# A nanobody against an Actinomadura monooxygenase

The surface this nanobody covered on the Actinomadura antibiotic biosynthesis monooxygenase was a hydrophobic patch where strands meet helices, bordered by loops and polar side chains. All structures and outcomes described here were computed from a structural model, so they are plausible predictions that no experiment has checked.

The target, possibly a single domain of the protein: MQKINIVRYQARPERADENQRLIEDVMAELGRDDPGGVRYAAFRLDGDTFLHIVVSEDGRDVLPSVPAFQEFQRELGDRLVPGTLSRTPAAQVGAYGFAAAEAAATAG

The starting nanobody: QLQLVESGGGLVQAGGSMRLSCAASGSTGSYIMGWHRQAPGKQRELVAAIFSGFTLYDDSVKGRFTISRDNTKNTVYLQMNSLKVEDTAVYYCARARSLLSNFNYWGQGTQVTVSS

Folding the sequences together gives this model.
């Protein structure tokens, strides 16, 4: 069964652009290596707030092994506004326009 | 093989305090360490976690509970103050490799019972 985690936090204003760049580096590395086993989206909201949605397949834990993700996480605690971090498990109730390769292949 | 062993649970009166300990057989310093709890008939829920010098808490325990870590002893603590009957649960220590990872290593749990 897939596990979904939703992580939300506000970055310190002076570190928010750095936080975004580190996330972009993660996405670029994932795009190049295409390891599978994870679906991952990240959003920057108003107020330097970031939202991560991570779907892990079959108990796989891909992101900690990705060097760019290790760099993103290295100083994450220093980039956060204290008290703003939340981490919530979730169930997917639907998706549209966020086509997964597996879901598209099954439907096609 | 990492093992997590909780201790310090028991019976306490409402308004009282209790400290839970989680002894790890290996290093916890580079990981996200968390306390979860499961009340009778409820799903297991994250109560507190600590990583990279930062902490997070469930809203229901903010101001009352404090998570801390002693890396020299590979031990994580949960200090619980101003306990309420609603805090009655089995408390589990857990480890994740990152903030975005699932918790993959779990202790056996320690019972905390808060009586009115």
């Amino acid at each position: 069964m897939q596990k979904i985690n939703i992580v939300r936090y506000q970055a310190r204003p002076e570190r928010a652009d750095e936080n975004q760049r580190l996330i972009e580096d993660v996405m670029a590395e994932l795009g190049r290596d295409d390891p599978g086993g994870v679906r991952y989206a990240a959003f920057r909201l108003d107020g330097d707030t970031f939202l991560h949605i991570v779907v892990s397949e079959d108990g796989r834990d891909v992101l900690p092994s990705v060097p760019a993700f290790q760099e993103f996480q290295r100083e994450l605690g220093d980039r956060l506004v204290p008290g703003t971090l939340s981490r919530t498990p979730a169930a997917q109730v639907g998706a549209y326009g966020f086509a997964a390769a597996e879901a598209a292949a099954t439907a096609g | 093989q990492l093992q997590l062993v909780e201790s310090g649970g028991g019976l306490v009166q409402a308004g009282g305090s209790m400290r839970l300990s989680c002894a790890a057989s290996g290093s916890t310093g580079s990981y996200i360490m968390g306390w979860h709890r499961q009340a009778p008939g409820k799903q297991r829920e994250l109560v507190a976690a600590i990583f990279s010098g930062f902490t997070l808490y469930d809203d229901s325990v903010k101001g009352r509970f404090t998570i801390s870590r002693d890396n020299t002893k590979n031990t994580v603590y949960l200090q619980m103050n101003s306990l309420k009957v609603e805090d009655t649960a089995v408390y589990y220590c857990a480890r994740a490799r990152s903030l975005l990872s699932n918790f993959n290593y779990w202790g056996q749990g320690t019972q905390v019972t808060v009586s009115s």

Numbering runs sequentially along each chain, not by an antibody scheme, and every mutation was in the binder. Initially, CDR3 placed Leu99 against target Val7 and Leu85, and Leu100 among target Val7, Tyr40, His52, Val54, Leu63 and Phe69. CDR2 rested on target Gly77 and Leu85.

## Isoleucine 32 to leucine, leucine 56 to isoleucine, arginine 97 to asparagine, asparagine 102 to serine

This mutant was expected to be a stronger binder than the start and became the current lead. Leu32 newly reached target Arg87, and Ile56 added target Ser86 to its Leu85 contact. Asn97 still hydrogen-bonded to target Asp61 but gave up Ser65, while Ser102 preserved the bond to target Asn5. Better-fitting aliphatic shapes may have helped, although no mutation was isolated.

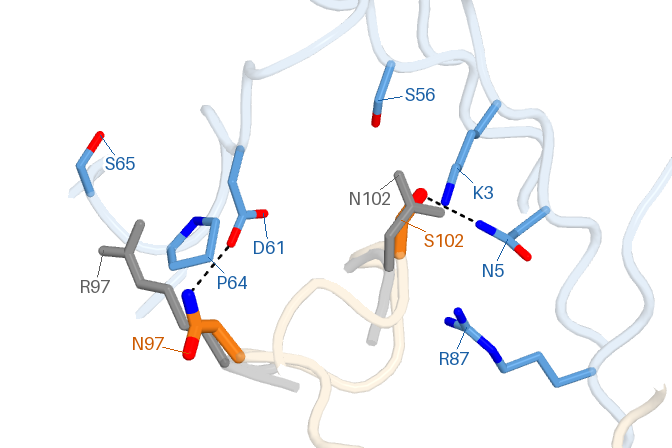
Arginine 97 to asparagine and asparagine 102 to serine near target Asn5, Asp61 and Pro64, with old side chains gray, new ones orange and target residues blue. Each close-up shows one of several predicted models, with close polar atoms joined by dashes; the text counts only contacts that most of the models share.

## Isoleucine 56 to arginine, serine 98 to isoleucine

The pair was inferior to the current lead by the score. The pose shifted, with Ile98 lying against target Leu76 and Leu85, whereas serine had touched Phe69. Arg56 found no stable partner, and binder Phe51 and Phe54 lost contacts, which new hydrogen bonds from binder Ser30 apparently could not offset.

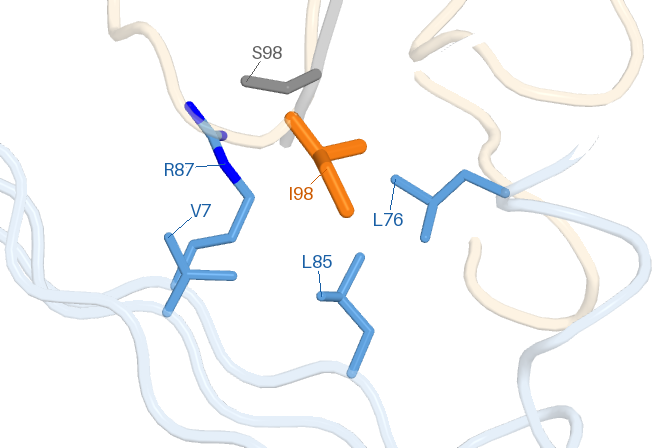
Serine 98 to isoleucine near target Leu76, Leu85 and Arg87, with the old binder laid onto the new pose.

## Phenylalanine 51 to aspartate, serine 102 to asparagine

Superior by the score, this mutant became the current lead. Asp51 abandoned the ring's packing on target Gln73 and Leu76, and the restored Asn102 kept serine's partners. The gain may have arisen elsewhere: binder Phe54 reached target Leu85, binder Phe103 regained target Arg87, and binder Lys62 bonded to the backbone of target Gly83.

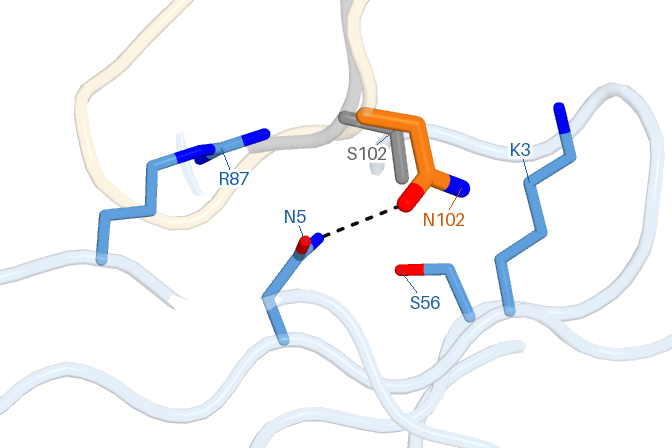
Serine 102 to asparagine beside target Lys3 and Asn5.

## Isoleucine 56 to leucine, asparagine 97 to proline

These mutations were expected to give a weaker binder. Leu56 still touched target Leu85, but proline, which has no hydrogen-bond donor, could only rest against target Asp61. The backbone bond from binder Leu99 to target Gln73 also disappeared, suggesting a disturbed CDR3.

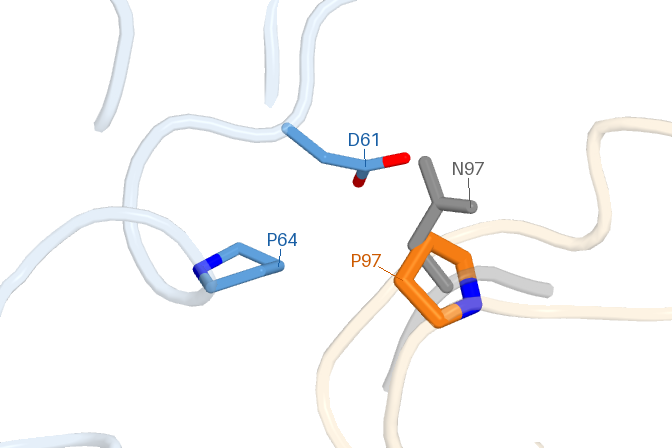
Asparagine 97 to proline beside target Asp61 and Pro64.

## Asparagine 102 to glutamine, phenylalanine 103 to tyrosine

By the score, this conservative pair was inferior. Gln102 lost the hydrogen bond to target Asn5, perhaps because its amide reached too far, and Tyr103 only grazed target Arg87, where phenylalanine had packed.

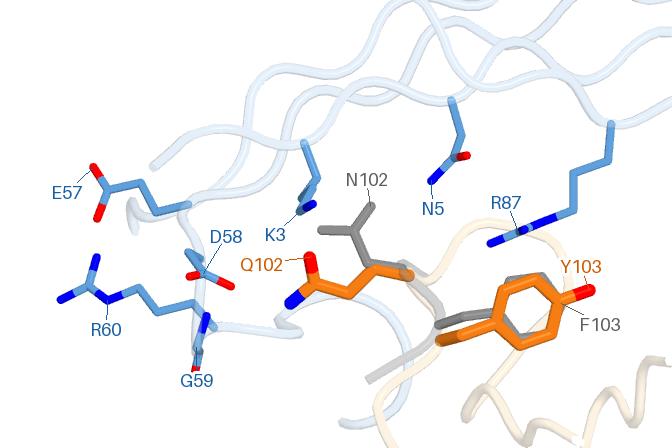
Asparagine 102 to glutamine and phenylalanine 103 to tyrosine near target Lys3, Asn5 and Arg87.

## Threonine 28 to isoleucine, phenylalanine 54 to glutamine, isoleucine 56 to leucine, asparagine 97 to aspartate

The prediction was a much weaker binder. Gln54 gained a hydrogen bond to the backbone of target Gly77, and position 28 stayed off the interface. However, binder positions 97 and 101 both lost their bonds to target Asp61, plausibly because the new aspartate repelled it.

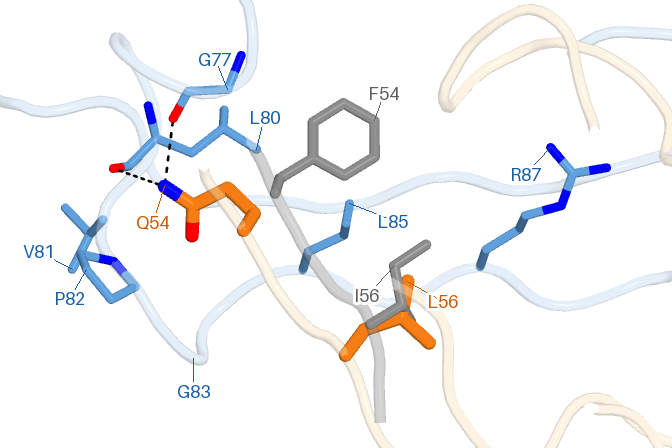
Phenylalanine 54 to glutamine and isoleucine 56 to leucine near target Gly77, Leu80 and Leu85.

## Threonine 55 to methionine, asparagine 97 to phenylalanine

This mutant scored as markedly inferior. Met55 lost threonine's faint contact with target Leu85. Phe97 lay against target Asp61 and Pro64 without a hydrogen bond, and a nonpolar ring was probably a poor neighbour for that carboxylate.

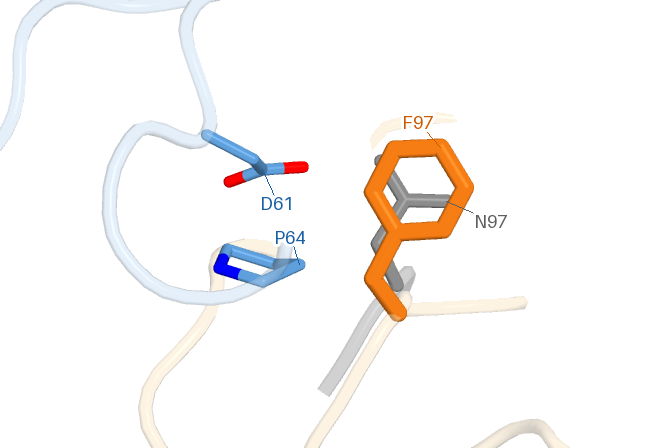
Asparagine 97 to phenylalanine beside target Asp61 and Pro64.

## Glycine 29 to alanine, serine 30 to glycine, glycine 53 to serine, asparagine 102 to serine

Together these were expected to make a far weaker binder, which the contacts did not explain. Positions 29 and 30 remained without steady partners, Ser53 only brushed the target, and Ser102 retained target Lys3 and Asn5. Exchanging glycines may have altered the loops' preferred shapes.

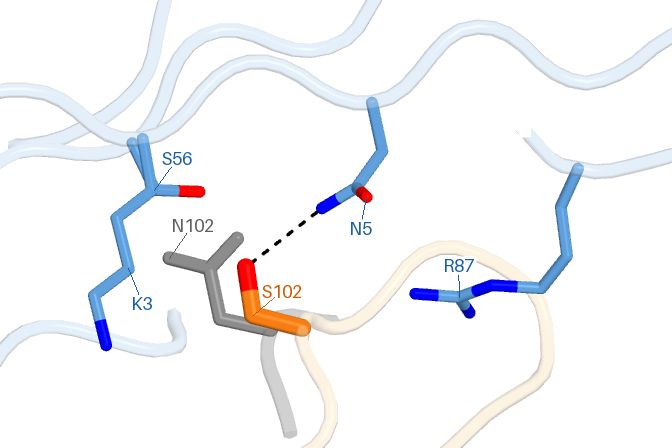
Asparagine 102 to serine beside target Lys3 and Asn5.

## Serine 98 to tryptophan, asparagine 102 to glutamine

The result was far inferior by the score, and the nanobody could not be placed reliably. Binder Ser98 had sat against target Phe69, where an indole may not have fitted, and glutamine at 102 had already failed once to bond to target Asn5.

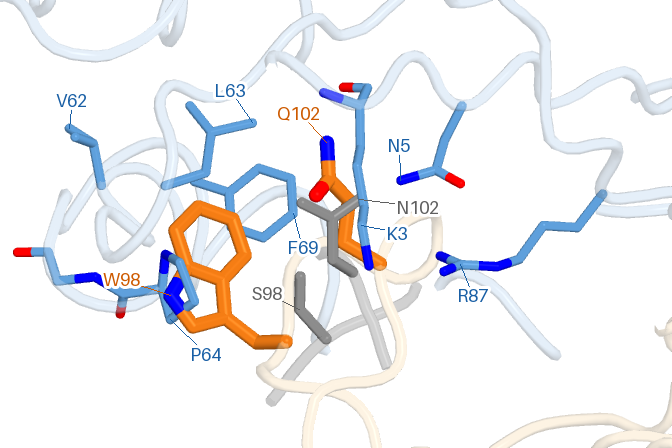
Serine 98 to tryptophan and asparagine 102 to glutamine, laid onto the earlier pose near target Asn5 and Phe69.

## Serine 30 to glycine, phenylalanine 54 to glutamine, isoleucine 56 to glutamate, asparagine 97 to aspartate

A much weaker binder was predicted, with no trustworthy docking. The previous arrangement would have put one new carboxylate by the hydrophobic target Leu85 and another by the acidic target Asp61, both probably unfavourable.

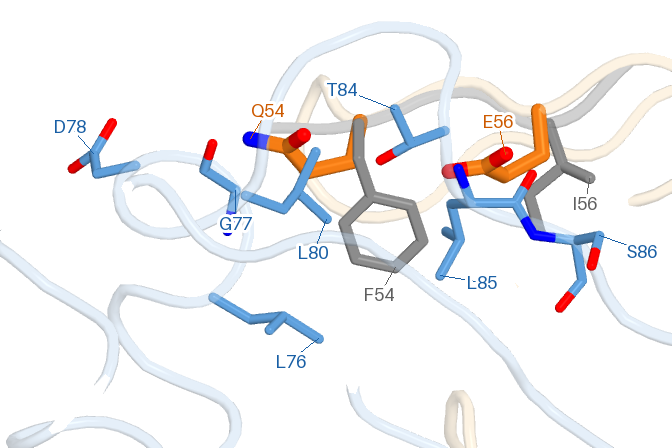
Phenylalanine 54 to glutamine and isoleucine 56 to glutamate, laid onto the earlier pose near target Gly77 and Leu85.

## Phenylalanine 54 to asparagine, isoleucine 56 to leucine

This combination was inferior by the score. Asn54 touched target Gly77 but lost the ring's contact with Leu85, which binder Leu56 still reached. The short amide seemed to surrender packing without earning a hydrogen bond.

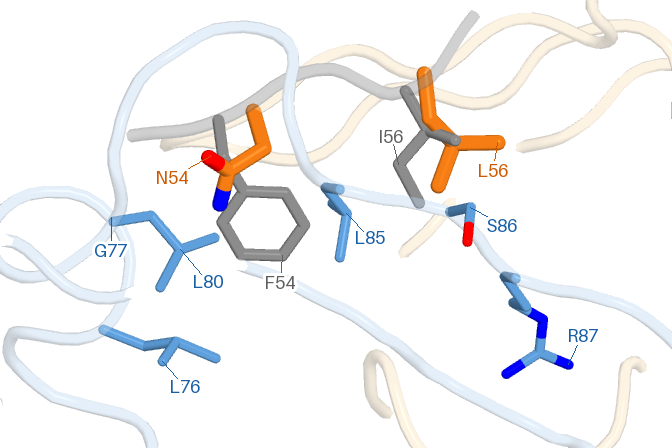
Phenylalanine 54 to asparagine and isoleucine 56 to leucine near target Gly77 and Leu85.

## Leucine 32 to glycine, asparagine 97 to aspartate, serine 98 to glycine, leucine 99 to tyrosine

The mutant was expected to be a far weaker binder, and its pose was uncertain. The glycines removed side chains that had touched target Arg87 and Phe69, while tyrosine may have been too large for leucine's place against target Val7 and Leu85.

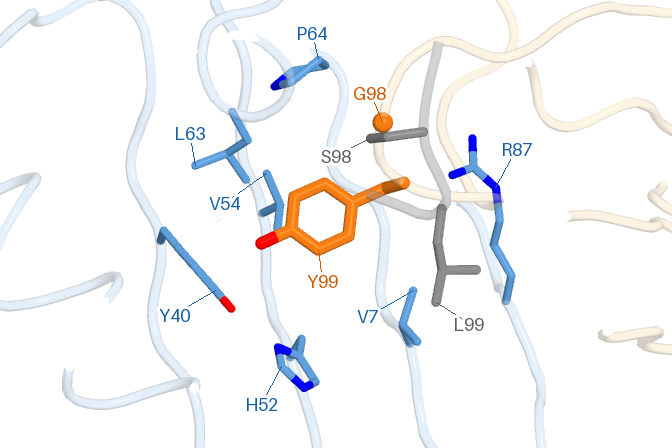
Leucine 99 to tyrosine and serine 98 to glycine, laid onto the earlier pose near target Val7, Tyr40 and His52.

## Glycine 53 to proline, isoleucine 56 to glycine

By the score this pair was greatly inferior, and no convincing complex emerged. Gly56 had no side chain to offer target Leu85, and proline may have forced the CDR2 backbone out of shape near target Gly77.

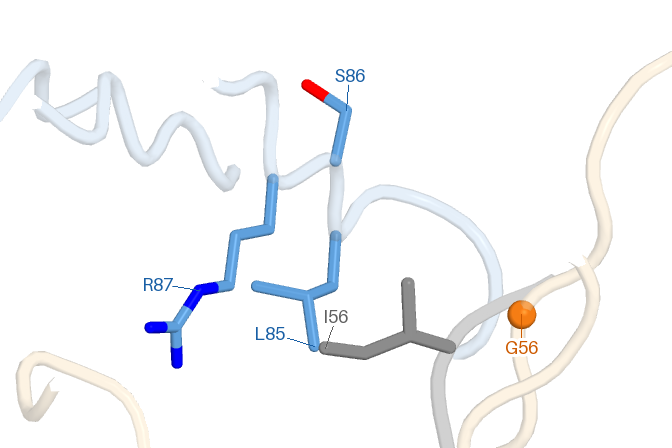
Isoleucine 56 to glycine near target Leu85, Ser86 and Arg87.

## Leucine 32 to isoleucine, isoleucine 56 to leucine

Restoring these two starting residues was expected to give a much weaker binder. Ile32 lost target Arg87, while Leu56 kept target Leu85. Side-chain branching apparently mattered, though that one lost contact hardly explained so large an effect.

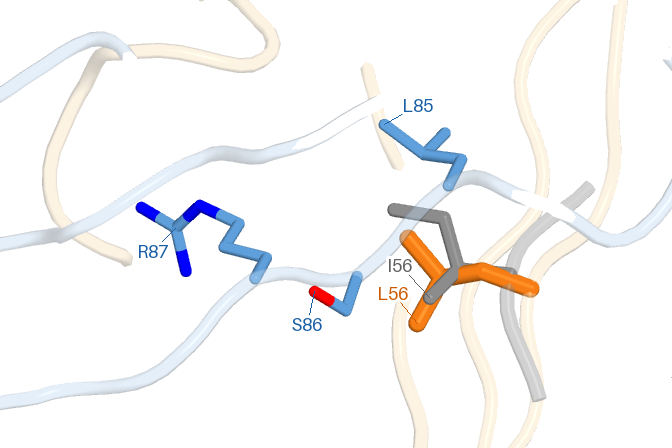
Isoleucine 56 to leucine near target Leu85, Ser86 and Arg87.

## Glycine 53 to asparagine, serine 101 to asparagine

The two asparagines were far inferior by the score. Asn53 gained packing on target Gly77, but Asn101 pressed against target Asp61 without serine's hydrogen bond. Binder Leu32 also lost target Arg87, and binder Leu99 its bond to target Gln73, so the added bulk may have unsettled the interface.

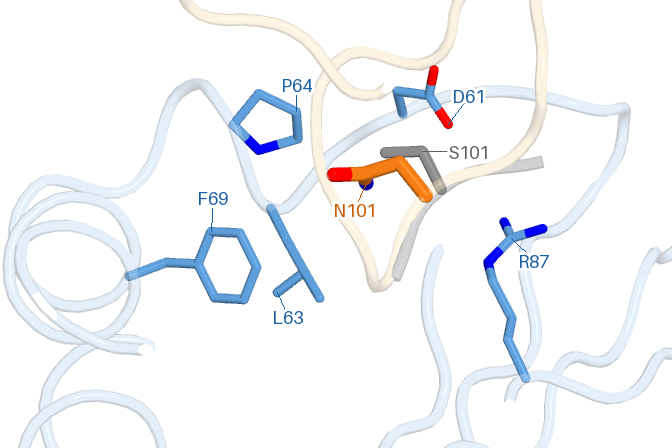
Serine 101 to asparagine near target Asp61, Pro64 and Arg87.

## Glycine 53 to serine, phenylalanine 54 to asparagine, isoleucine 56 to tyrosine, serine 101 to tryptophan

Here the expectation was a much weaker binder, with no dependable pose. Tryptophan probably crowded the site where serine had bonded to target Asp61, although the CDR2 mutations could also have contributed.

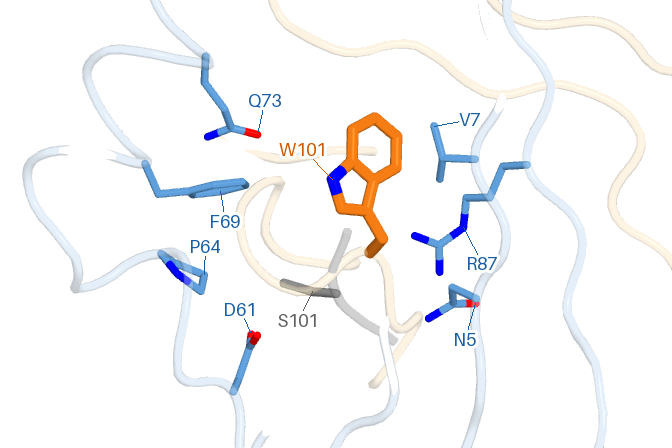
Serine 101 to tryptophan, laid onto the earlier pose near target Asp61, Phe69 and Arg87.

## Phenylalanine 54 to isoleucine, asparagine 97 to valine, leucine 99 to histidine, asparagine 102 to alanine

This set scored as greatly inferior and left the binding mode unresolved. The Val97 and Ala102 side chains could not hydrogen-bond to target Asp61 and Asn5, and polar histidine was presumably a poor match for target Val7 and Leu85.

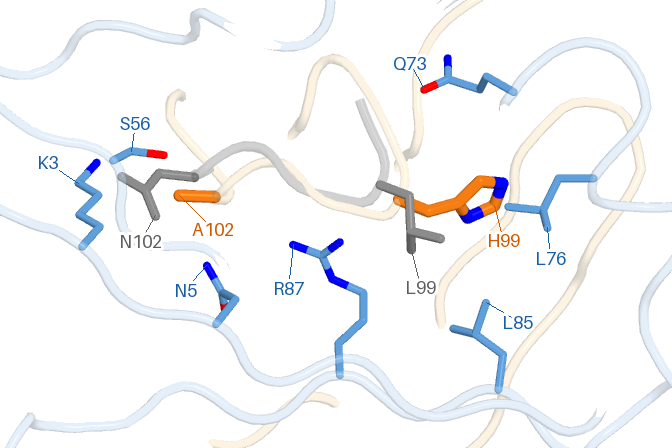
Leucine 99 to histidine and asparagine 102 to alanine near target Asn5, Gln73 and Leu85.

## Isoleucine 56 to valine, asparagine 102 to tryptophan

A far weaker binder was expected, and its placement was unreliable. Valine trimmed the side chain facing target Leu85, but the likelier culprit was a bulky indole replacing the small amide beside target Lys3 and Asn5.

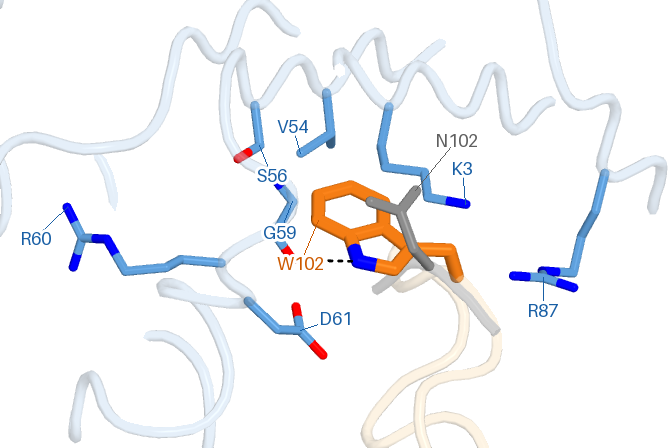
Asparagine 102 to tryptophan near target Lys3, Ser56 and Asp61.

## Aspartate 51 to phenylalanine, phenylalanine 54 to glutamine

This mutant was expected to be a stronger binder and became the current lead. Phe51 recovered target Gln73 and Leu76, while Gln54 hydrogen-bonded to the backbone of target Gly77 and packed against Leu80. Binder Ile56 regained target Ser86, though binder Lys62 released target Gly83. Glutamine apparently reached a bond that asparagine could not, and its earlier poor showings may have reflected companion mutations such as aspartate at 97.

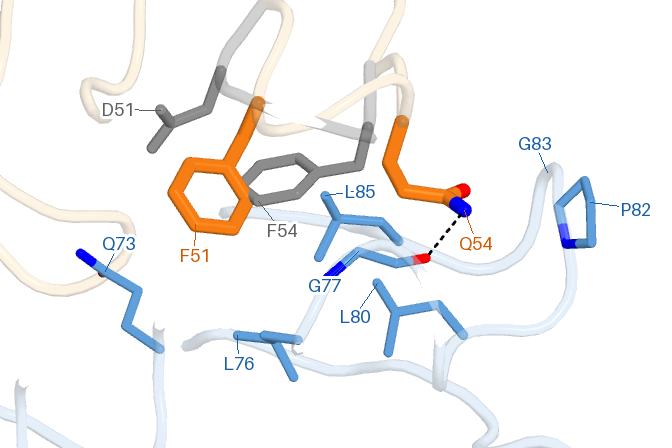
Aspartate 51 to phenylalanine and phenylalanine 54 to glutamine near target Gln73, Leu76, Gly77 and Leu80.

## The final design and what the target wants

That last mutant was the best overall, far superior to the start by the score, and its predicted interface was confident. It carried isoleucine 32 to leucine, phenylalanine 54 to glutamine, leucine 56 to isoleucine and arginine 97 to asparagine.

The final nanobody: QLQLVESGGGLVQAGGSMRLSCAASGSTGSYLMGWHRQAPGKQRELVAAIFSGQTIYDDSVKGRFTISRDNTKNTVYLQMNSLKVEDTAVYYCARANSLLSNFNYWGQGTQVTVSS

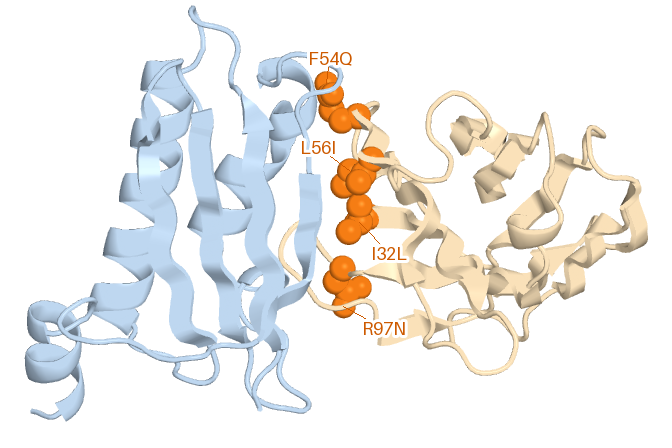
The final complex, with the target pale blue, the binder pale orange and side chains that differ from the start as orange spheres.

The predictions favoured an aliphatic CDR3 centre, with Leu99 and Leu100 on the hydrophobic patch, although Leu100 was never varied. Around it they favoured compact polar binder residues: Ser98 against target Phe69, Asn97 and Ser101 bonding to target Asp61, and Asn102 bonding to target Asn5.

Beyond CDR3, the preferred binder had Leu32 on target Arg87, aromatic Phe51 on target Gln73 and Leu76, the long amide of Gln54 at target Gly77, and beta-branched Ile56 on target Leu85 and Ser86.

The predictions disfavoured bulky residues at binder positions 98, 101 and 102, rings at 99, acidic or nonpolar residues at 97, charge at 56 and replacement of Gly53. Because mutations always came in groups, each of these single-position preferences remained an inference.